# Fitting a nanobody to a Cerrena zonata lectin-domain protein

The starting design is a 119-residue nanobody, modelled with all three CDR loops and part of its framework against a ricin B lectin domain-containing protein from Cerrena zonata. All structures and binding effects here are computed, not measured, and may be mistaken.

Target, possibly one domain of the protein: MIGKLILQVALITASAYTAVARPTLPVPISGTYRILNIGSGLFLDDLESEQTMGAPVVVRALNRPLTLNQEWNLVVFNGQFSTLQSVSSFINTDGATGVILNPSGAAALSLTSAPSGIFICALSSAVGCLTSPLTSAAPVTFAPLAGGLDQTWSFELVG

Starting binder: QVKLQESGGGLVQPGGSLRLSCASSVPLSSLNTLGWYRQAPGKQRELVAGILPSGRLVYADSVKGRFTISRDDAKNTVFLQMNSLTTEDTAVYYCNANGFSGLEQLPYWGQGTQVTVSS

Co-folded model of the target and the binder:
């Protein structure tokens, strides 16, 4: 709470001094990550390690003990786009209107920096950016980029 | 065009061992992830074991401690050593790889090899 209020006060103060952009977090490199939504506090999850075409990708609380279905293999292609693959199933994410698992393909994603995390967007701006629900085990969706915390993700390196 | 070919399946008694091989038509270093899946009759295909690009090995809980995935880059071959087999391991085993085609990561599947564990 106080951190957000301090940031907003800093923005008001910065307008008095000609606004200075705060540094953004670096875009993650290829690797294996747990992917936390800042707004929901939930992790990107391949529920029950689904391998069926069209099964939705969800968010859930971090499992204890830790499980492979909450780990994601990120692959970055020459700084142009990225793909996400479930470590528990080796199935890539896909979908034009929702985020699904596709054993025959992979969605091209654009990762961009934000002050408190990373936006994960489809290459087509008409599809939008990965957006978390607040409810555990509920599907993630693509929605137009609004910059909220429900669209802000933290990539926590596993290895 | 990546081609994967499994071999080494067969009939084995409970408690026995088998080693599956998956030959790749391309160098394994040109692929991203390498995996073995299985599908029992009436069940969904499931990842059994995999190799991440980092070299990290991952296993399904049901096979951990009994199965070992490995690779031999000189032979362009991925292996699955299966020990302490039970009837629940009866399935068609598929080799899978994800790799690059142009600017896309694409999954490639083998045809499968049958493993039958029966007394």

Numbering is sequential along each chain, with no antibody scheme. Target residues are marked as such, and all others are the binder's.

T33, L47, L52 and V58 gather around target F90, while F100 and L103 cover target V75, F77 and F81. Polar links include hydrogen bonds from T33 to target Q85 and N98 to target N92, and a salt bridge from R56 to target E71. Each step mutates the baseline, the best design so far.

## 1. P107T

P107, in CDR3, rests against target S104 and G105. Provided P107T is present, the binder's hold is predicted to loosen. No reliable pose emerges, so contacts cannot explain the loss. The starting design remains the baseline.

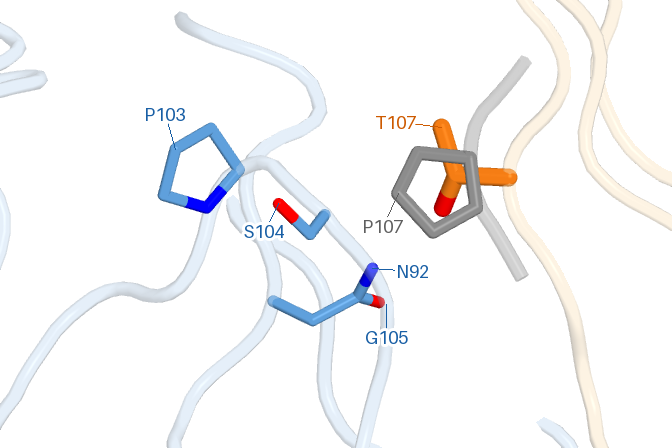
P107T near target N92, S104 and G105, with the old side chain gray, the new one orange and target residues blue. Throughout, dashed lines are the polar contacts of just the one model drawn; the text follows the consensus of the predictions, so the two can differ.

## 2. G35N

G35, in CDR1, grazes target F90. I'd call G35N a heavy loser for predicted binding, and it is dropped. The binder's placement becomes uncertain, possibly because asparagine needs room that glycine does not.

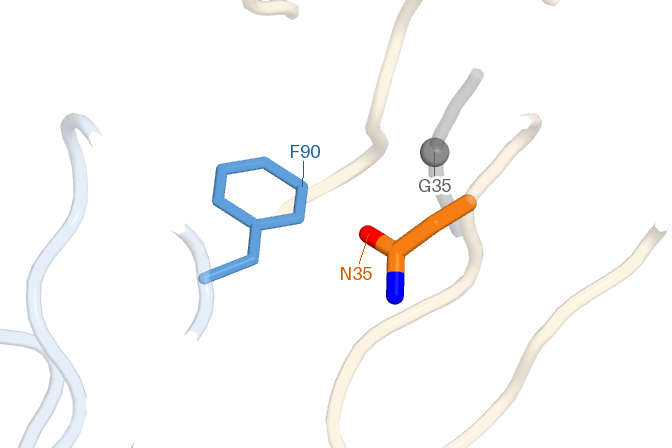
G35N beside target F90.

## 3. N32D and P53V

In CDR1, N32 hydrogen-bonds to target N73 and lies against target V75. P53, in CDR2, brushes target N73. The pair greatly weakens predicted binding and is discarded. Without a dependable pose, we cannot tell whether the added charge or the lost proline matters more.

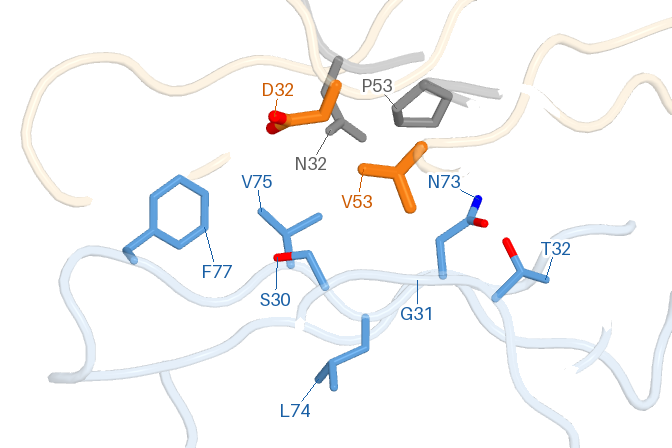
N32D and P53V around target N73, V75 and F77.

## 4. N32Q

Now only N32, the partner of target N73 and V75, changes. Computed binding strength for N32Q seems far lower than for the baseline, so asparagine stays. No clear pose forms. Glutamine keeps the amide but adds a methylene, which suggests that reach matters here.

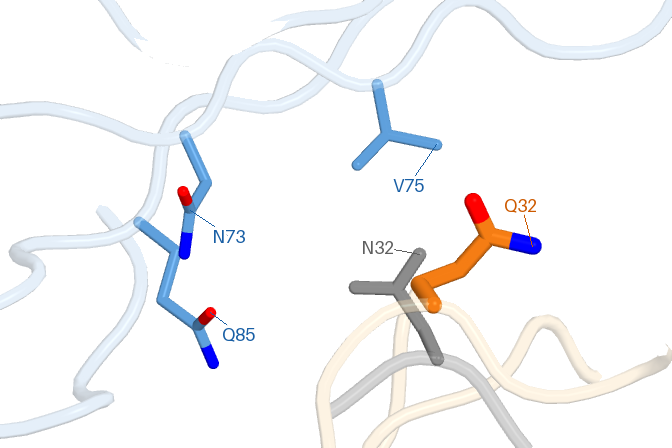
N32Q with target N73, V75 and Q85.

## 5. L106V

L106, in CDR3, has no lasting contact with the target. Provided L106V is present, the hold is expected to tighten, and this variant becomes the baseline.

Valine only skims target G105, but L103 gains a backbone hydrogen bond with target A108, E104 meets target A106, and P53 settles against target N73. A beta-branched residue favors an extended backbone, which may align CDR3 with the target strand.

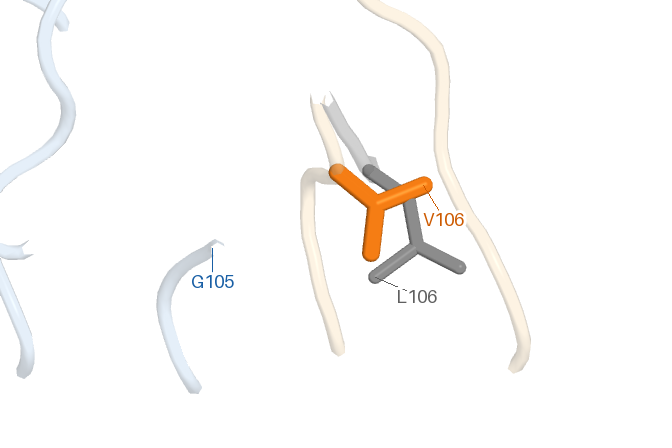
L106V beside target G105.

## 6. P107T with V106 in place

P107 now leans on target S104. I'd call P107T a loser for modelled binding, and it is set aside. Threonine keeps that contact and Y37 reaches target Q51, but the new links to target A106 and A108 disappear. In this version of the loop, proline's ring may help position its neighbors.

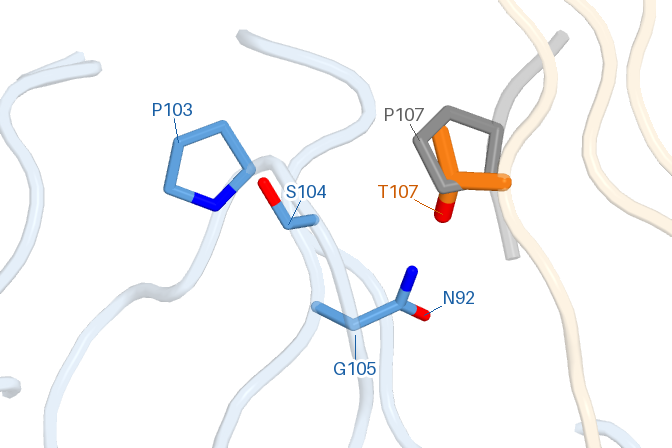
P107T among target N92, P103, S104 and G105.

## 7. S101E and P107A

In CDR3, S101 has no regular partner, while P107 touches target S104. The pair weakens predicted binding and is not kept.

A107 adds a backbone hydrogen bond with target S104, and E101 finds no stable contact. Meanwhile V58 leaves target L68 and E104 leaves target A106. The lost packing may outweigh the new bond.

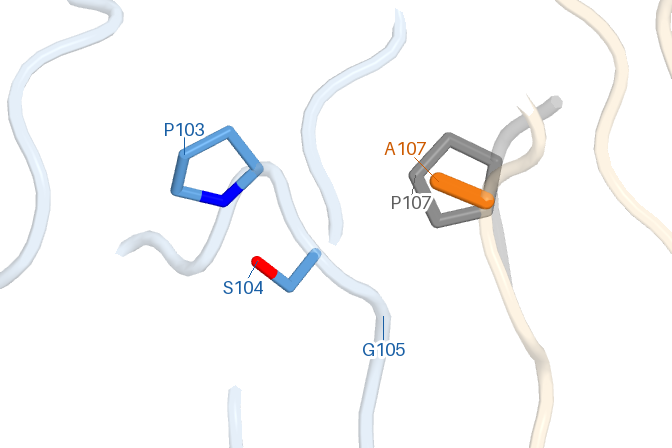
P107A against target P103, S104 and G105.

## 8. L34P, E104R, Q105M and P107T

L34, in CDR1, grazes target F90. In CDR3, E104 touches target A106 and P107 target S104. Q105 contacts target T83 and N92, hydrogen-bonding to the former, and pairs its backbone with target A106. Predicted binding strength for this variant seems far higher than for the baseline, and all four mutations carry forward.

P34 remains peripheral. R104 spans target A106 and A107, while M105 keeps the backbone pairing and lays its nonpolar chain on target V75 and T83. T107 hydrogen-bonds to target N92 and the backbones of target S104 and G105. Elsewhere, Y37 and W109 bond to the backbones of target F90 and P103 respectively, and L103 reaches target L123.

CDR3 appears to fit the strand edge more closely, though no single mutation can take credit. Since P107T alone lowers predicted binding, its effect may depend on its neighbors.

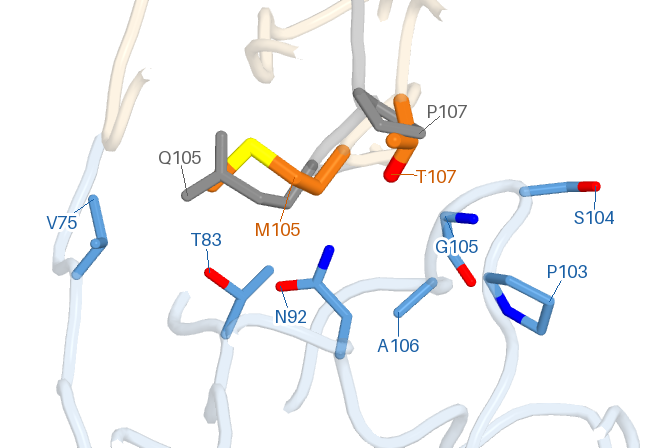
Q105M and P107T with target V75, T83, N92 and P103 through A106.

## 9. P53Y and S54T

In CDR2, P53 sits against target N73, and S54 has no persistent contact. Provided both mutations are present, the modelled hold will loosen sharply, so neither is kept. Y53 lies on target S30 and V75, while T54 brushes target G31 and G159. Tyrosine may be too bulky for proline's place.

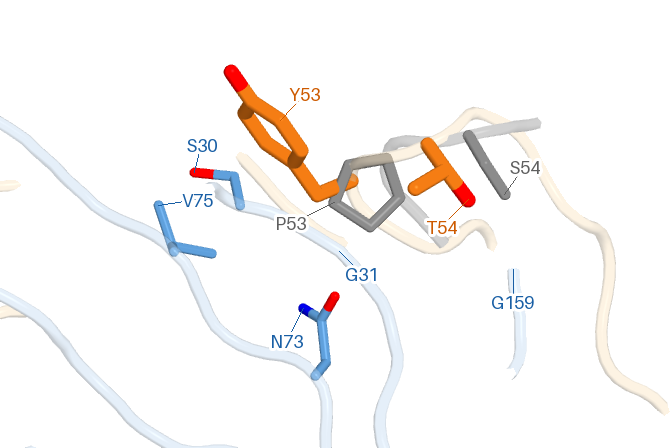
P53Y and S54T near target S30, G31, N73, V75 and G159.

## 10. G50P and R56Q

Also in CDR2, G50 skims target F90 and R56 pairs with the charge of target E71. I'd call this combination a severe loser for predicted binding, and the baseline stands.

The binder docks differently, with P50 on target F77 and Q56 bonded to the backbone of target A107. Losing the salt bridge or constraining the backbone could each upset the earlier pose.

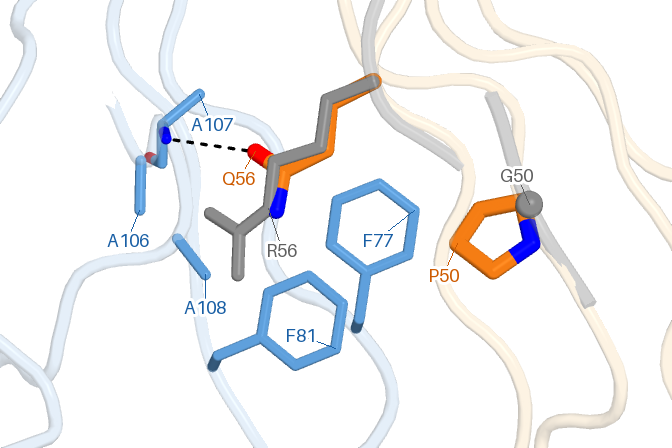
G50P and R56Q near target F77, F81 and A107, with the old binder laid onto the new pose.

## 11. R104A and T107P

R104 covers target A106 and A107, and T107 bonds to target N92, S104 and G105. The pair greatly weakens computed binding and is dropped.

Alanine hardly reaches its partners. Proline still touches target S104 but, lacking both a hydroxyl and a backbone NH, makes none of threonine's bonds. The bonds from Y37 to target F90 and N98 to target N92 also vanish, suggesting an interdependent network.

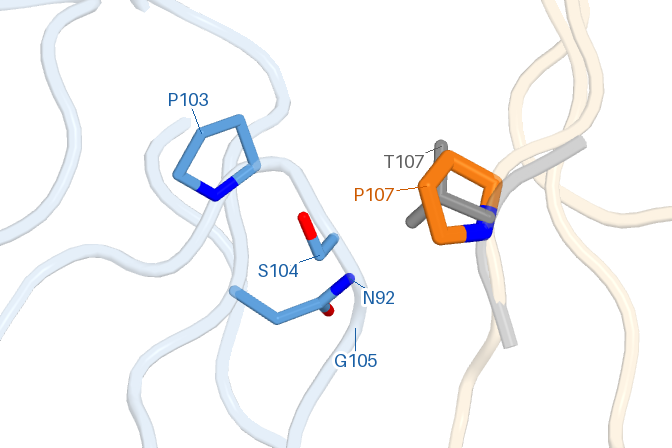
T107P among target N92, P103, S104 and G105.

## 12. N98D, G102I, L103I and R104I

Along CDR3, N98 bonds to target N92 and G102 grazes target F77. L103 engages target F81, L123 and A108, and R104 covers target A106 and A107. Modelled binding strength seems far lower than for the baseline, which is retained.

D98 bonds to target Q85 and N92, the I102 backbone bonds to target N78, and I103 preserves leucine's contacts. However, I104 touches only lightly, M105 leaves target V75, and T107 loses target N92. Those losses, or the cost of burying aspartate's charge, may outweigh the gains.

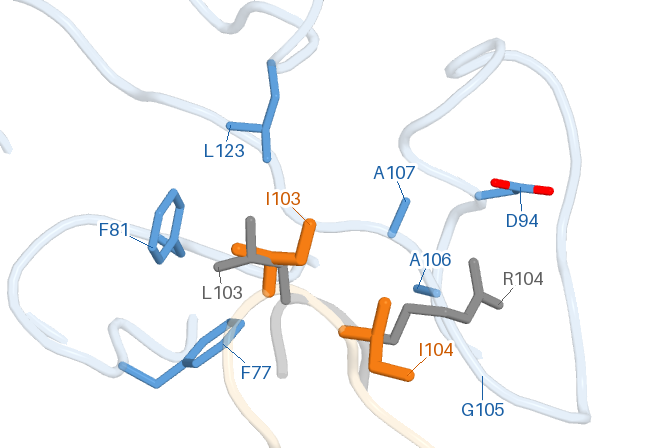
L103I and R104I near target F77, F81, A106, A107 and L123.

## 13. I51E and N98S

I51, in CDR2, brushes target F90, while N98 bonds to target N92. Provided both mutations are present, the hold is predicted to loosen greatly, and both are discarded.

Serine seems too short to keep the bond. E51 stays marginal, but its neighbor L52 loses target N73, so the new charge may disturb CDR2.

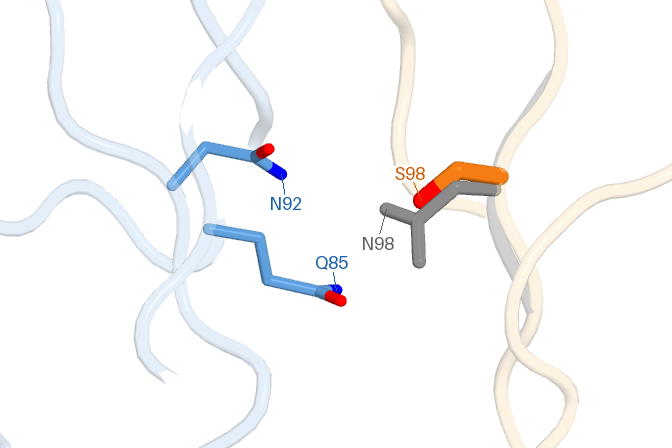
N98S with target Q85 and N92.

## 14. T33V and F100W

T33, in CDR1, bonds to target Q85 and touches target F90. F100, in CDR3, covers target V75 and F77. I'd call the pair a major loser for expected binding, and it is not kept.

Valine preserves the packing but has no hydroxyl for the bond. W100 leaves target V75 and spreads over target F77, F81, S82, T83 and A108, while R104 gains a salt bridge to target D94. These additions may not repay the lost bond or the accommodation of a larger ring.

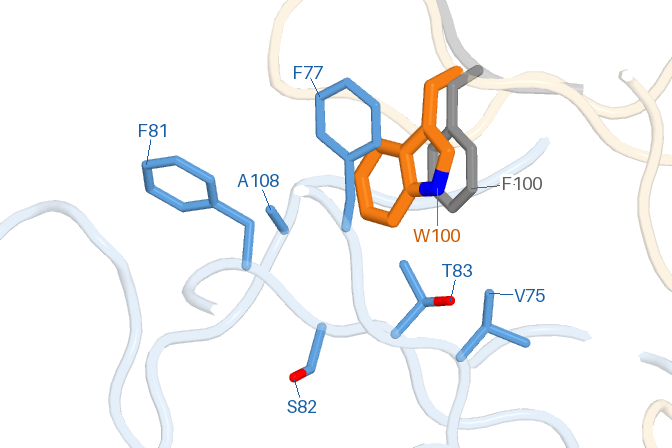
F100W among target V75, F77, F81, T83 and A108.

## 15. T33S and P34G

T33 contacts target Q85 and F90, and P34 just reaches the latter. The pair strongly weakens predicted binding, leaving the baseline unchanged.

S33 keeps the bond to target Q85 but packs only against target F90, which G34 still grazes. So small a change in contacts explains little, although glycine may make CDR1 too flexible.

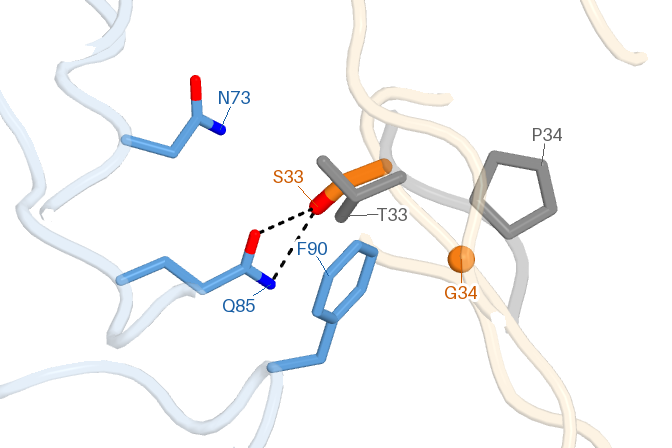
T33S and P34G near target N73, Q85 and F90.

## 16. F100T and R104D

F100 rests on target V75 and F77, and R104 on target A106 and A107. Predicted binding strength seems far below the baseline's, so both mutations are dropped. No trustworthy pose results. One possibility is that aspartate is repelled by nearby target D94.

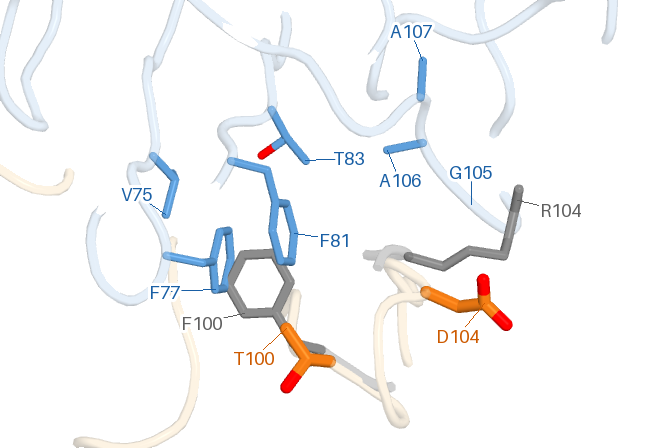
F100T and R104D with target V75, F77, A106 and A107.

## 17. G99K and F100P

G99, in CDR3, has no consistent partner, while F100 covers target V75 and F77. Provided both mutations are present, the hold is predicted to tighten, giving a new baseline.

K99 makes no lasting contact, and P100 retains target F77. M105 now reaches that ring too, and the G102 backbone bonds to target N78. Replacing glycine and adding proline may stiffen the loop in a useful shape.

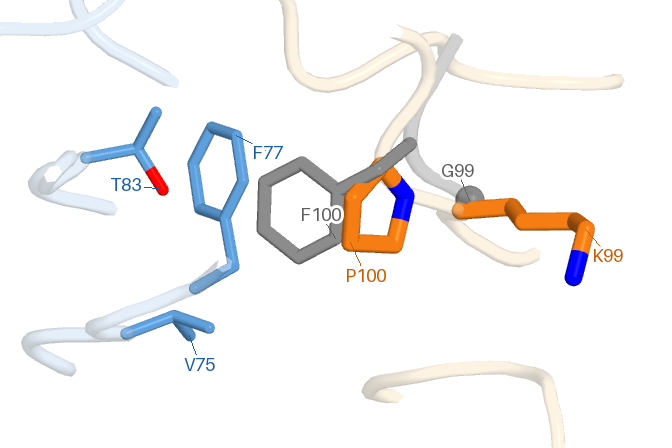
G99K and F100P near target V75, F77 and T83.

## 18. I51E, R56G, P100D and R104F

I51 skims target F90, R56 pairs with target E71, P100 touches target F77, and R104 touches target A106. I'd call this set a heavy loser for computed binding, and it is discarded. The pose is unresolved, but removing a salt bridge and placing a carboxylate by a nonpolar patch are both plausible costs.

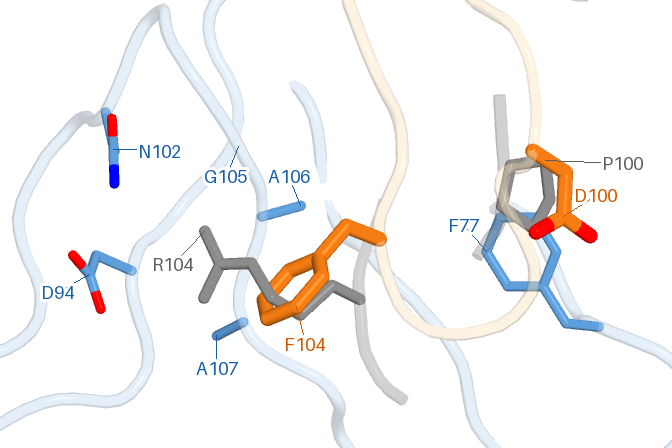
P100D and R104F near target F77, D94, A106 and A107.

## What the predictions favor

The best design comes from step 17 and is predicted to bind far better than the start, with a confidently modelled interface. It carries L34P, G99K, F100P, E104R, Q105M, L106V and P107T.

Final binder: QVKLQESGGGLVQPGGSLRLSCASSVPLSSLNTPGWYRQAPGKQRELVAGILPSGRLVYADSVKGRFTISRDDAKNTVFLQMNSLTTEDTAVYYCNANKPSGLRMVTYWGQGTQVTVSS

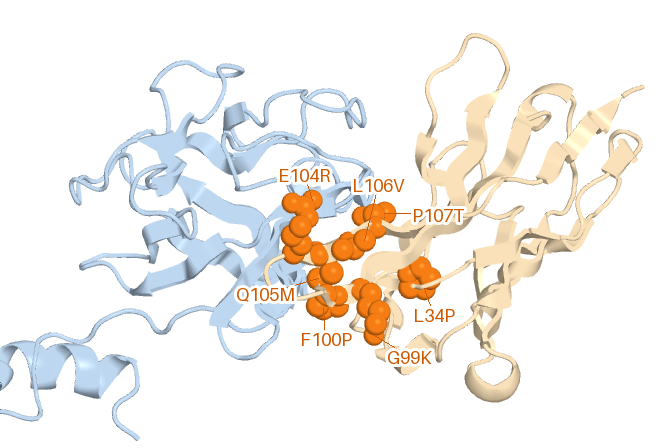
The final complex, with the target pale blue, the binder pale orange and side chains that differ from the start as orange spheres.

The predictions favor covering two nonpolar patches. T33, L47, L52 and V58 surround target F90, while P100, L103 and M105 share the surface formed by target V75, F77, F81 and L123. Around them, the preferred polar partners are threonine at 33 for target Q85, arginine at 56 for target E71 and asparagine at 98 for target N92.

They also favor a CDR3 whose backbone pairs with target S104, A106 and A108. The preferred combination has long arginine at 104, nonpolar methionine at 105, beta-branched valine at 106 and, in that company, hydrogen-bonding threonine at 107. Framework Y37 and W109 add bonds to the target backbone.

The models argue against lengthening N32 or putting asparagine at 35. Combined mutations suggest, less firmly, avoiding acidic residues at 51, 98, 100 and 104, a bulky ring at 53, and the loss of R56. Extra contacts seem worth little if they displace those that hold the loops against the target.